The target is a GrdX family protein from Bacillota. The site on it spans helices, strands and loops, with both hydrophobic and charged side chains.

Target sequence: MYGEFFILSNNPAIIANYNKVEAVNGDLLAVLNTARDYIHLGHKLLTHPLVGSVKPNETPYKSVIVCKEITGLDHESLSVIEGSLKVAKKMLEERPLPEWNERIKQDFQVIDQSLLDSALKSLSVY

Starting binder, an antibody Fv: VH: QVQLVQSGAEVKKPGASVKVSCKASGYTKTNNRIHWVRQAPGQGLEWMGTIIPFIDATNYAQKFQGRVSMTRDTSTSTVYMELSSLRYEDTAVYYCARTERYYDSGGNYIGLINIGYWGQGTLVTVSS VL: QSVLTQPASVSGSPGQSITISCTGTSSDIGLSDYLSWYQQHPGKAPKLMIYEVSKRLSGVSSRFSGSKSGNTASLTISGLQAEDEADYYCFSIDENGYLVFGGGTKLTVL

Co-folded model of the target and the binder:
Amino acid sequence: MYGEFFILSNNPAIIANYNKVEAVNGDLLAVLNTARDYIHLGHKLLTHPLVGSVKPNETPYKSVIVCKEITGLDHESLSVIEGSLKVAKKMLEERPLPEWNERIKQDFQVIDQSLLDSALKSLSVY
Amino acid sequence: QVQLVQSGAEVKKPGASVKVSCKASGYTKTNNRIHWVRQAPGQGLEWMGTIIPFIDATNYAQKFQGRVSMTRDTSTSTVYMELSSLRYEDTAVYYCARTERYYDSGGNYIGLINIGYWGQGTLVTVSS
Amino acid sequence: QSVLTQPASVSGSPGQSITISCTGTSSDIGLSDYLSWYQQHPGKAPKLMIYEVSKRLSGVSSRFSGSKSGNTASLTISGLQAEDEADYYCFSIDENGYLVFGGGTKLTVL
């Protein structure tokens, strides 16, 4: 049995094909800022935003999972999201996101989906 | 263009319930968080609660817990606020309001917490 | 639950500067970047003016400025005009995720 959650994503493949998705209009930083706002609204972050080998200055896409239940400000979630924003901002400042063609963008969409599916599977066991 | 259109003014007796509607033009699953804020005559603004319609999640102010219910009808892009066991002090203008796009017109990030668009307000009068 | 305290009223003459204070009852609120100011004219819905302590919404006059020191935020309006006569509310989010308005300050332009 698993707890109730929802997904924050700017990834077209996730927005089009998944339930419980809030589409974030914007870039990866918009997804991270949205997650930070939800953490302050009392939702726990259930995934680490910068997991895996894909760097925030390489991929245009990000999907994160937050708990639907409002339980107050979770300081661990806040620490993780602030650290993730700091790293992402620094890396994007040092090297802007490349202008990827459509095929490479689709590859990053699939990678993000794979990471999200792995996280969803892990949550559904609990 | 975002518009929030609320139902009309109501007069209720103490102990009754009122249900105010708020129809959001341009409602989608990506950009609607609807807040309810009331203002008694000559008084300040009071947040009552928030609904996130696409996931049907609600957060009610502690003062209203047990008396307020917020619901949605996605087929008509409408949310509802129902306040029960009305008292004379519940006389107020009730606003629905929402966040738009996380950014202002100049591209600055405003976020989810600030309230950017307000309905016209619905006067609810509790009178015997 | 957190409380944001404002003076009930302030007044000024045209051309003067005035400051409206907003004091948090919790250090968490006072340390938060989630501090905003709303303007409300009689019979109208509130309008967001300042967010994140000091950032002006696009289209808001540079006569409006926000700042914070410790647990106290301030809205300063320079070059007062008759149209500035309104109620002003500070706004934040508390540690329980509740949205909080200050009690409001009536600004009178004499």

Residues are numbered sequentially along each chain, not by an antibody scheme. Every structure and outcome here is a prediction, with no measured affinity behind it. Each candidate is made from, and compared with, the best design so far, called the working design.

## Candidate 1

What does light-chain G97A, in CDR-L3, do to the design?

Result: It is predicted to be beneficial and enters the working design. Glycine only grazes target H40 and L41, whereas alanine rests against L41. The added methyl group probably fills a small hydrophobic gap.

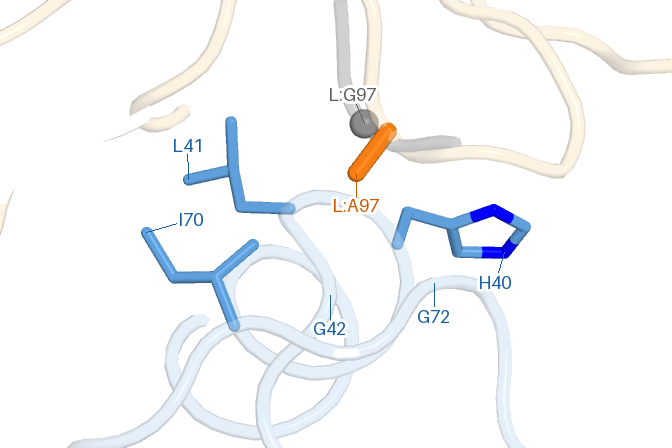
Light-chain G97A near target H40, L41 and G72, with the old side chain gray, the new one orange and target residues blue. Each close-up shows one of several predicted models, with close polar atoms joined by dashes; the description keeps to bonds found in a majority of the models.

## Candidate 2

How do heavy-chain I52M and D56N, both in CDR-H2, fare together?

Result: The pair is predicted to be neutral and is not kept. Methionine settles against target H43 and I70, which isoleucine hardly reaches, but this brings no evident gain. Heavy-chain position 56 only brushes target K68 either way.

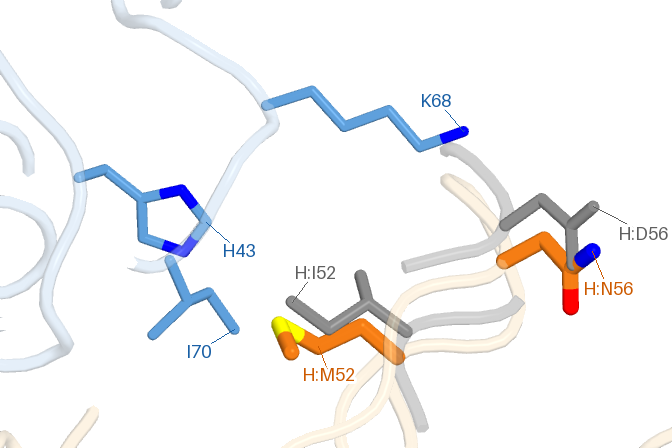
Heavy-chain I52M and D56N with target H43, K68 and I70.

## Candidate 3

What follows from heavy-chain F54W in CDR-H2 plus I113D in CDR-H3?

Result: By the model, this candidate is less likely to bind. Tryptophan keeps phenylalanine's contacts with target K20 and V21 and adds F6 and E22. Aspartate, like isoleucine, lies against target L41. A charge on that leucine may outweigh the wider aromatic contact, though neither substitution is tested alone.

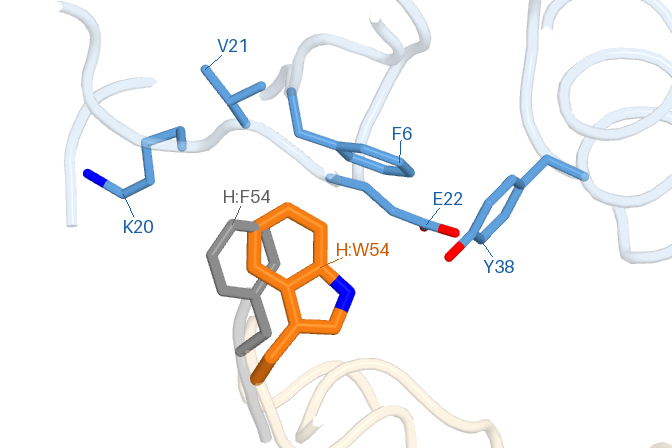
Heavy-chain F54W beside target F6, K20, V21 and E22.

## Candidate 4

What happens when heavy-chain I55V in CDR-H2 accompanies light-chain Y34A in CDR-L1?

Result: The combination is predicted to be deleterious. Valine preserves the contacts with target F6 and K68. Alanine gives up tyrosine's hydrogen bond to target D37 and its packing against D37 and H40, making it the likelier cause, although contacts around target E22 also shift.

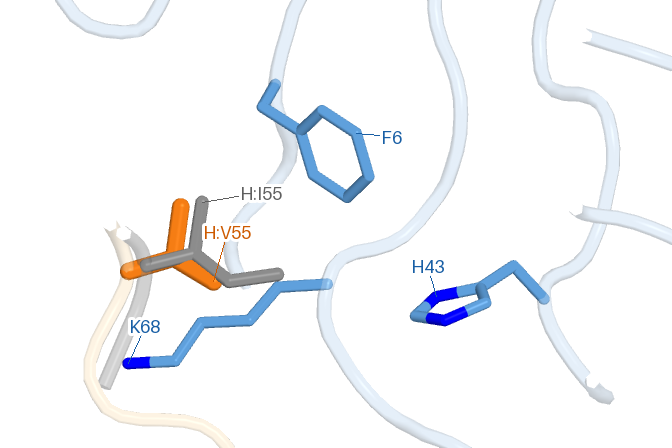
Heavy-chain I55V with target F6, H43 and K68.

## Candidate 5

How does the design respond to heavy-chain N31G in CDR-H1 with light-chain Y34R?

Result: Binding becomes less likely, by the model. Glycine loses asparagine's hydrogen bond to target E22. Arginine replaces tyrosine's hydrogen bond to target D37 with a salt bridge, but sits near the positive target R36. Either substitution could be responsible.

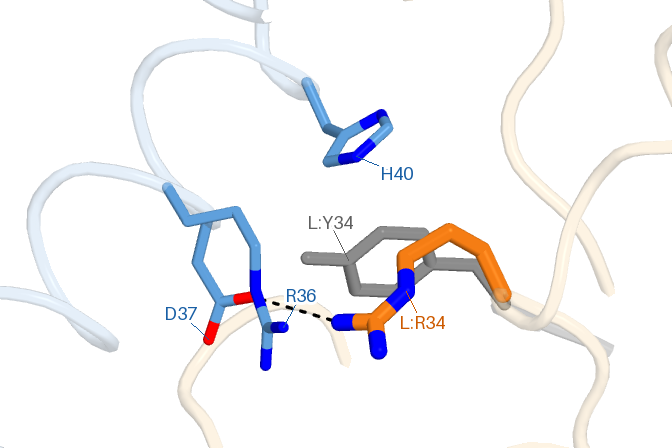
Light-chain Y34R facing target R36, D37 and H40.

## Candidate 6

What is the effect of light-chain Y34D alone?

Result: It is predicted to be strongly deleterious. Aspartate forms a salt bridge with target R36 and a hydrogen bond to H40, but puts a negative charge beside D37, tyrosine's former partner. That repulsion, together with the loss of the ring, probably outweighs the new bonds.

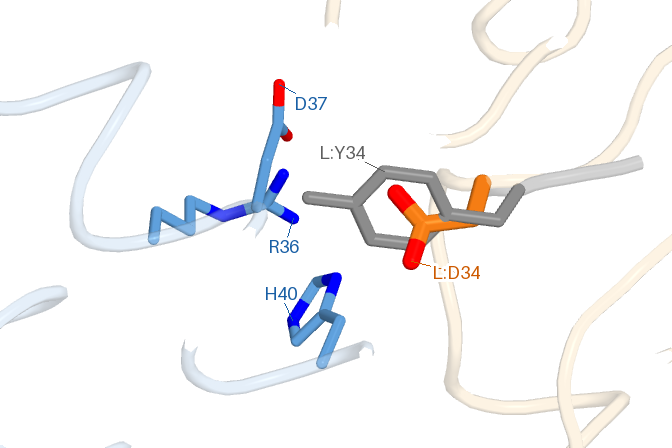
Light-chain Y34D with target R36, D37 and H40.

## Candidate 7

Where do heavy-chain A57G in CDR-H2 and L112F in CDR-H3 leave the design?

Result: They are predicted to be neutral, so the working design stands. Glycine loses only a glancing contact with target K68. Phenylalanine retains leucine's backbone hydrogen bond to target D37 and its packing against D37 and Y38, and also reaches T34 and L41, without apparent benefit.

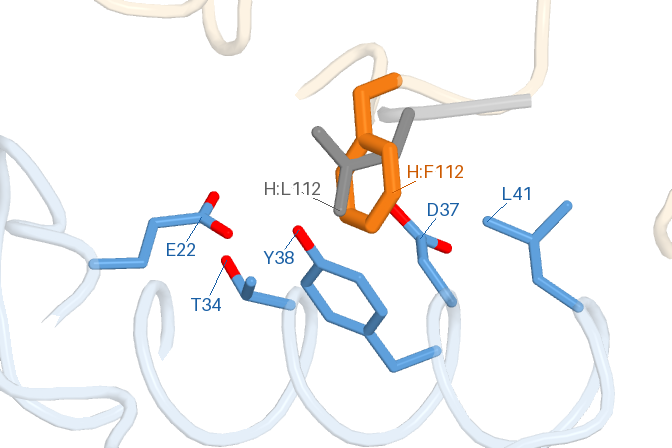
Heavy-chain L112F among target T34, D37, Y38 and L41.

## Candidate 8

What comes of heavy-chain Y109K in CDR-H3 with light-chain E95A in CDR-L3?

Result: The model makes this candidate less likely to bind. Lysine forms a salt bridge with target D37 and a hydrogen bond to the N33 backbone, but lacks tyrosine's packing against N33. Alanine keeps the backbone hydrogen bond with target L73 while losing glutamate's packing there and its hydrogen bond to H75. Lost packing at either position may be the cost.

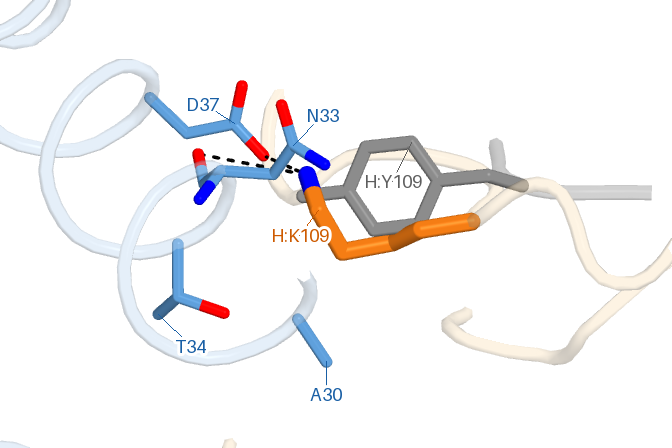
Heavy-chain Y109K near target A30, N33, T34 and D37.

## Candidate 9

How does heavy-chain Y109W fare alongside light-chain Y34A?

Result: Together they are predicted to be deleterious. Tryptophan keeps the hydrogen bond to target D37 and extends tyrosine's packing from N33 to A30, T34 and D37. Alanine again loses touch with target D37 and H40. Y34A is shared with candidate 4, so suspicion falls on it.

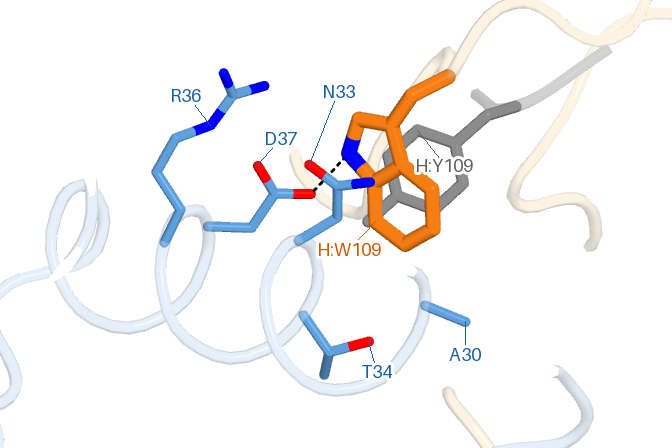
Heavy-chain Y109W with target A30, N33, T34 and D37.

## Candidate 10

What does heavy-chain L112R do by itself?

Result: The substitution is predicted to be neutral and is not carried forward. Arginine scarcely meets target D37, losing leucine's backbone hydrogen bond to it and the packing against D37 and Y38. The contacts do not explain why this is tolerated.

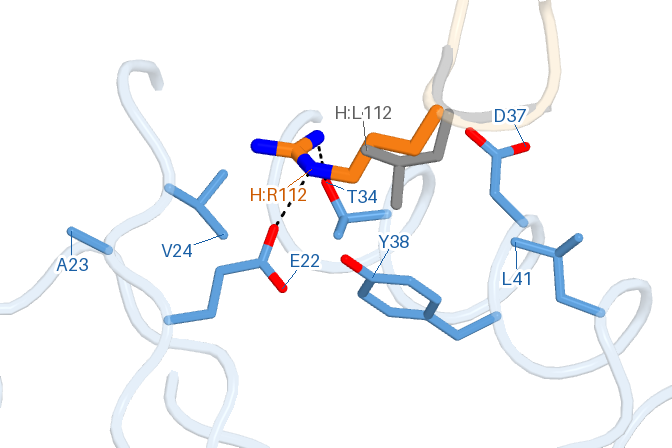
Heavy-chain L112R with target E22, D37 and Y38.

## Candidate 11

What happens with light-chain I93L and A97L, both in CDR-L3?

Result: This candidate is far less likely to bind, by the model. Both positions still touch target L41, with L93 adding target H40 and L97 adding target G42 and G72. However, light-chain E95 loses its backbone hydrogen bond with target L73, suggesting that the new side chains displace the loop.

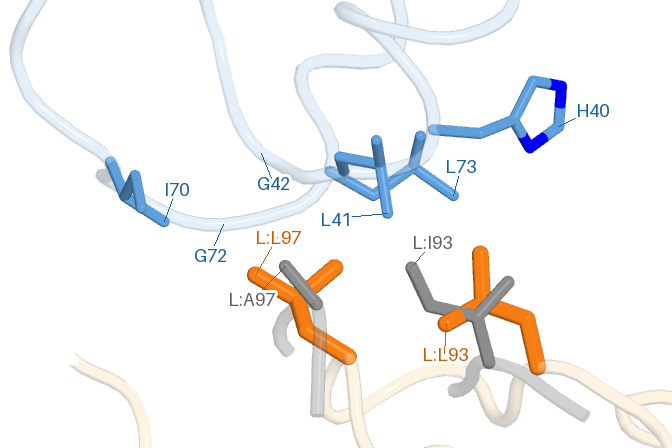
Light-chain I93L and A97L near target H40, L41, G42, G72 and L73.

## Candidate 12

How does light-chain A97I fare alone?

Result: It is predicted to be deleterious. Isoleucine reaches beyond target L41 to G42 and G72, but the backbone bond between light-chain E95 and target L73 disappears again, and heavy-chain N59 leaves target I70. There seems to be room here for a methyl group and little more.

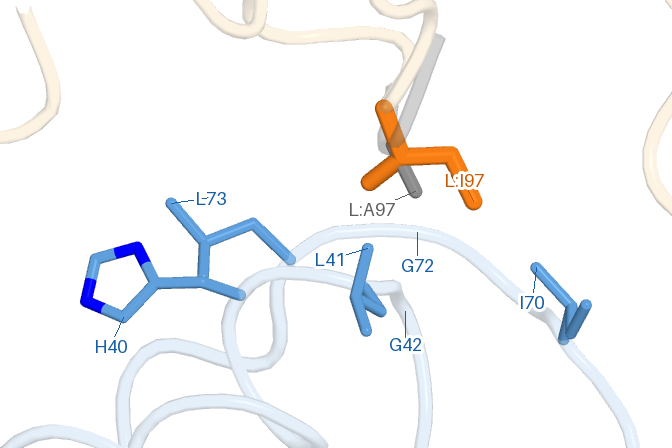
Light-chain A97I among target L41, G42, I70, G72 and L73.

## Candidate 13

What follows from heavy-chain R33T in CDR-H1 together with A57T?

Result: The pair is predicted to be beneficial, and both join the working design. Heavy-chain T33 gives up arginine's contacts with target Y38 and L41, while heavy-chain I52 now meets Y38. Heavy-chain T57 rests on target I70, where alanine only skimmed K68. The gain may reflect this new packing, removal of a bulky charge, or both.

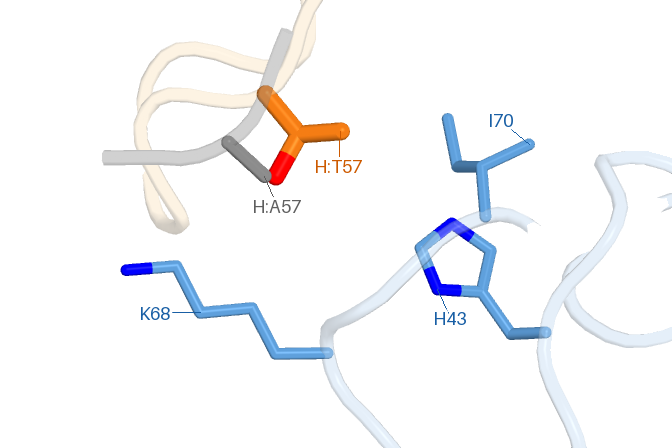
Heavy-chain A57T beside target H43, K68 and I70.

## Candidate 14

What is the effect of combining heavy-chain F54R and L112R?

Result: By the model, binding is far less likely. R54 trades phenylalanine's packing across target K20, V21 and E22 for a hydrogen bond to the V21 backbone. R112 keeps leucine's contacts this time and adds a salt bridge to target E22. Since L112R was neutral earlier, the missing ring is the likelier cause, though light-chain contacts with target L41 and L73 also vanish.

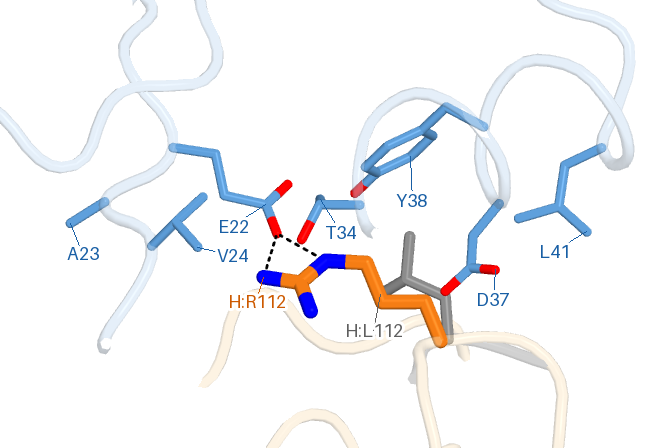
Heavy-chain L112R near target E22, D37, Y38 and L41.

## Candidate 15

How does the design respond to heavy-chain K29F in CDR-H1 with Y109W?

Result: It is more likely to bind, by the model, and both substitutions are kept. Heavy-chain position 29 has no lasting target contact before or after. Tryptophan drops tyrosine's hydrogen bond to target T34 but keeps the one to D37, and covers A30 and T34 as well as N33. Broader packing on this helix plausibly helps, though an indirect effect of K29F cannot be excluded.

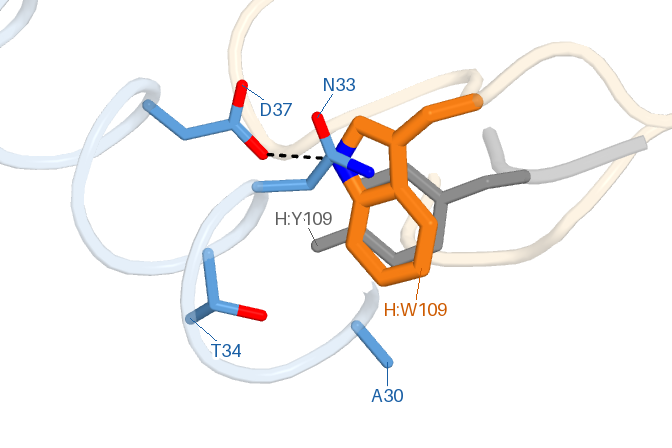
Heavy-chain Y109W alongside target A30, N33, T34 and D37.

## Candidate 16

What comes of heavy-chain I55V with light-chain Y34T?

Result: They are predicted to be neutral, and neither is kept. Valine still lies against target F6 and K68. Threonine retains tyrosine's contact with target H40 but loses those with R36 and D37, hydrogen bonds included. Retaining H40, unlike alanine, may help, but the working design has also changed since Y34A was tried.

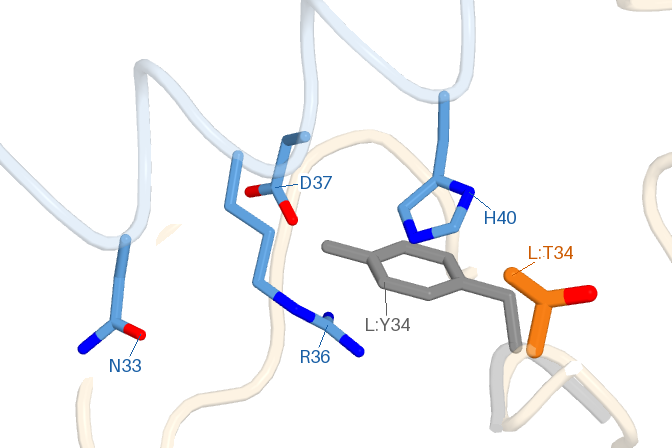
Light-chain Y34T with target R36, D37 and H40.

## Candidate 17

What happens when light-chain Y34R is paired with E52S in CDR-L2?

Result: By the model, binding is about as likely as before, and the working design stays. Of tyrosine's partners, arginine keeps only target H40, while serine loses glutamate's salt bridge to target R36. These losses leave the neutral outcome unexplained.

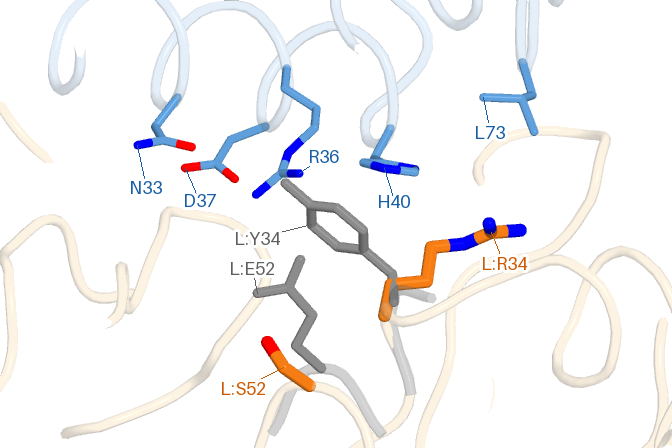
Light-chain Y34R and E52S near target R36, D37 and H40.

## The final design

Candidate 15 is the best overall and, by the model, far more likely to bind than the start, with a confidently predicted interface. It carries light-chain G97A and heavy-chain K29F, R33T, A57T and Y109W.

Final sequence: VH: QVQLVQSGAEVKKPGASVKVSCKASGYTFTNNTIHWVRQAPGQGLEWMGTIIPFIDTTNYAQKFQGRVSMTRDTSTSTVYMELSSLRYEDTAVYYCARTERYYDSGGNWIGLINIGYWGQGTLVTVSS VL: QSVLTQPASVSGSPGQSITISCTGTSSDIGLSDYLSWYQQHPGKAPKLMIYEVSKRLSGVSSRFSGSKSGNTASLTISGLQAEDEADYYCFSIDENAYLVFGGGTKLTVL

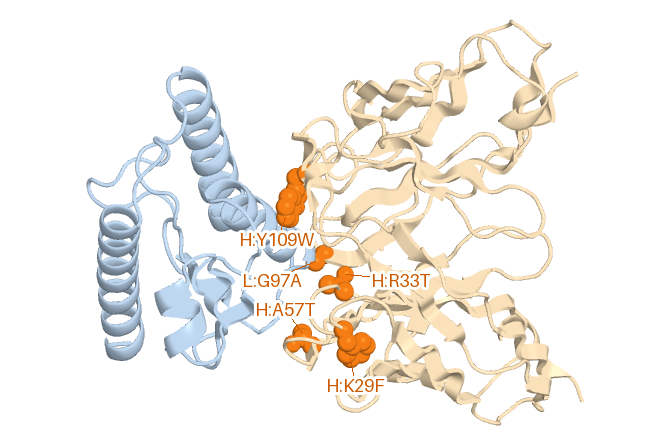
The final complex, with the target pale blue, the binder pale orange and side chains that differ from the start as orange spheres.

## What this target wants

The predictions favor aromatic side chains on two surfaces: heavy-chain F54 over target F6, K20, V21 and E22, and heavy-chain W109 along target A30, N33 and T34. Target D37 is a polar hub, hydrogen bonding with heavy-chain W109, the heavy-chain L112 backbone and light-chain Y34. Heavy-chain I52, I55 and I113 supply hydrophobic packing, while heavy-chain R101 and light-chain E52 pair with target E22 and R36, respectively. Threonines at heavy-chain 33 and 57 are favored as a pair.

At light-chain 97, the model prefers alanine, which adds contact while preserving the backbone bond from light-chain E95 to target L73. Nothing tried improves on tyrosine at light-chain 34, although threonine and arginine are tolerated in some combinations.

The clearest things to avoid are a negative charge at light-chain 34 and bulk at light-chain 97. Less certainly, because they come only in pairs, the predictions also disfavor alanine at light-chain 34 and the charged replacements tried at heavy-chain 54, 109 and 113.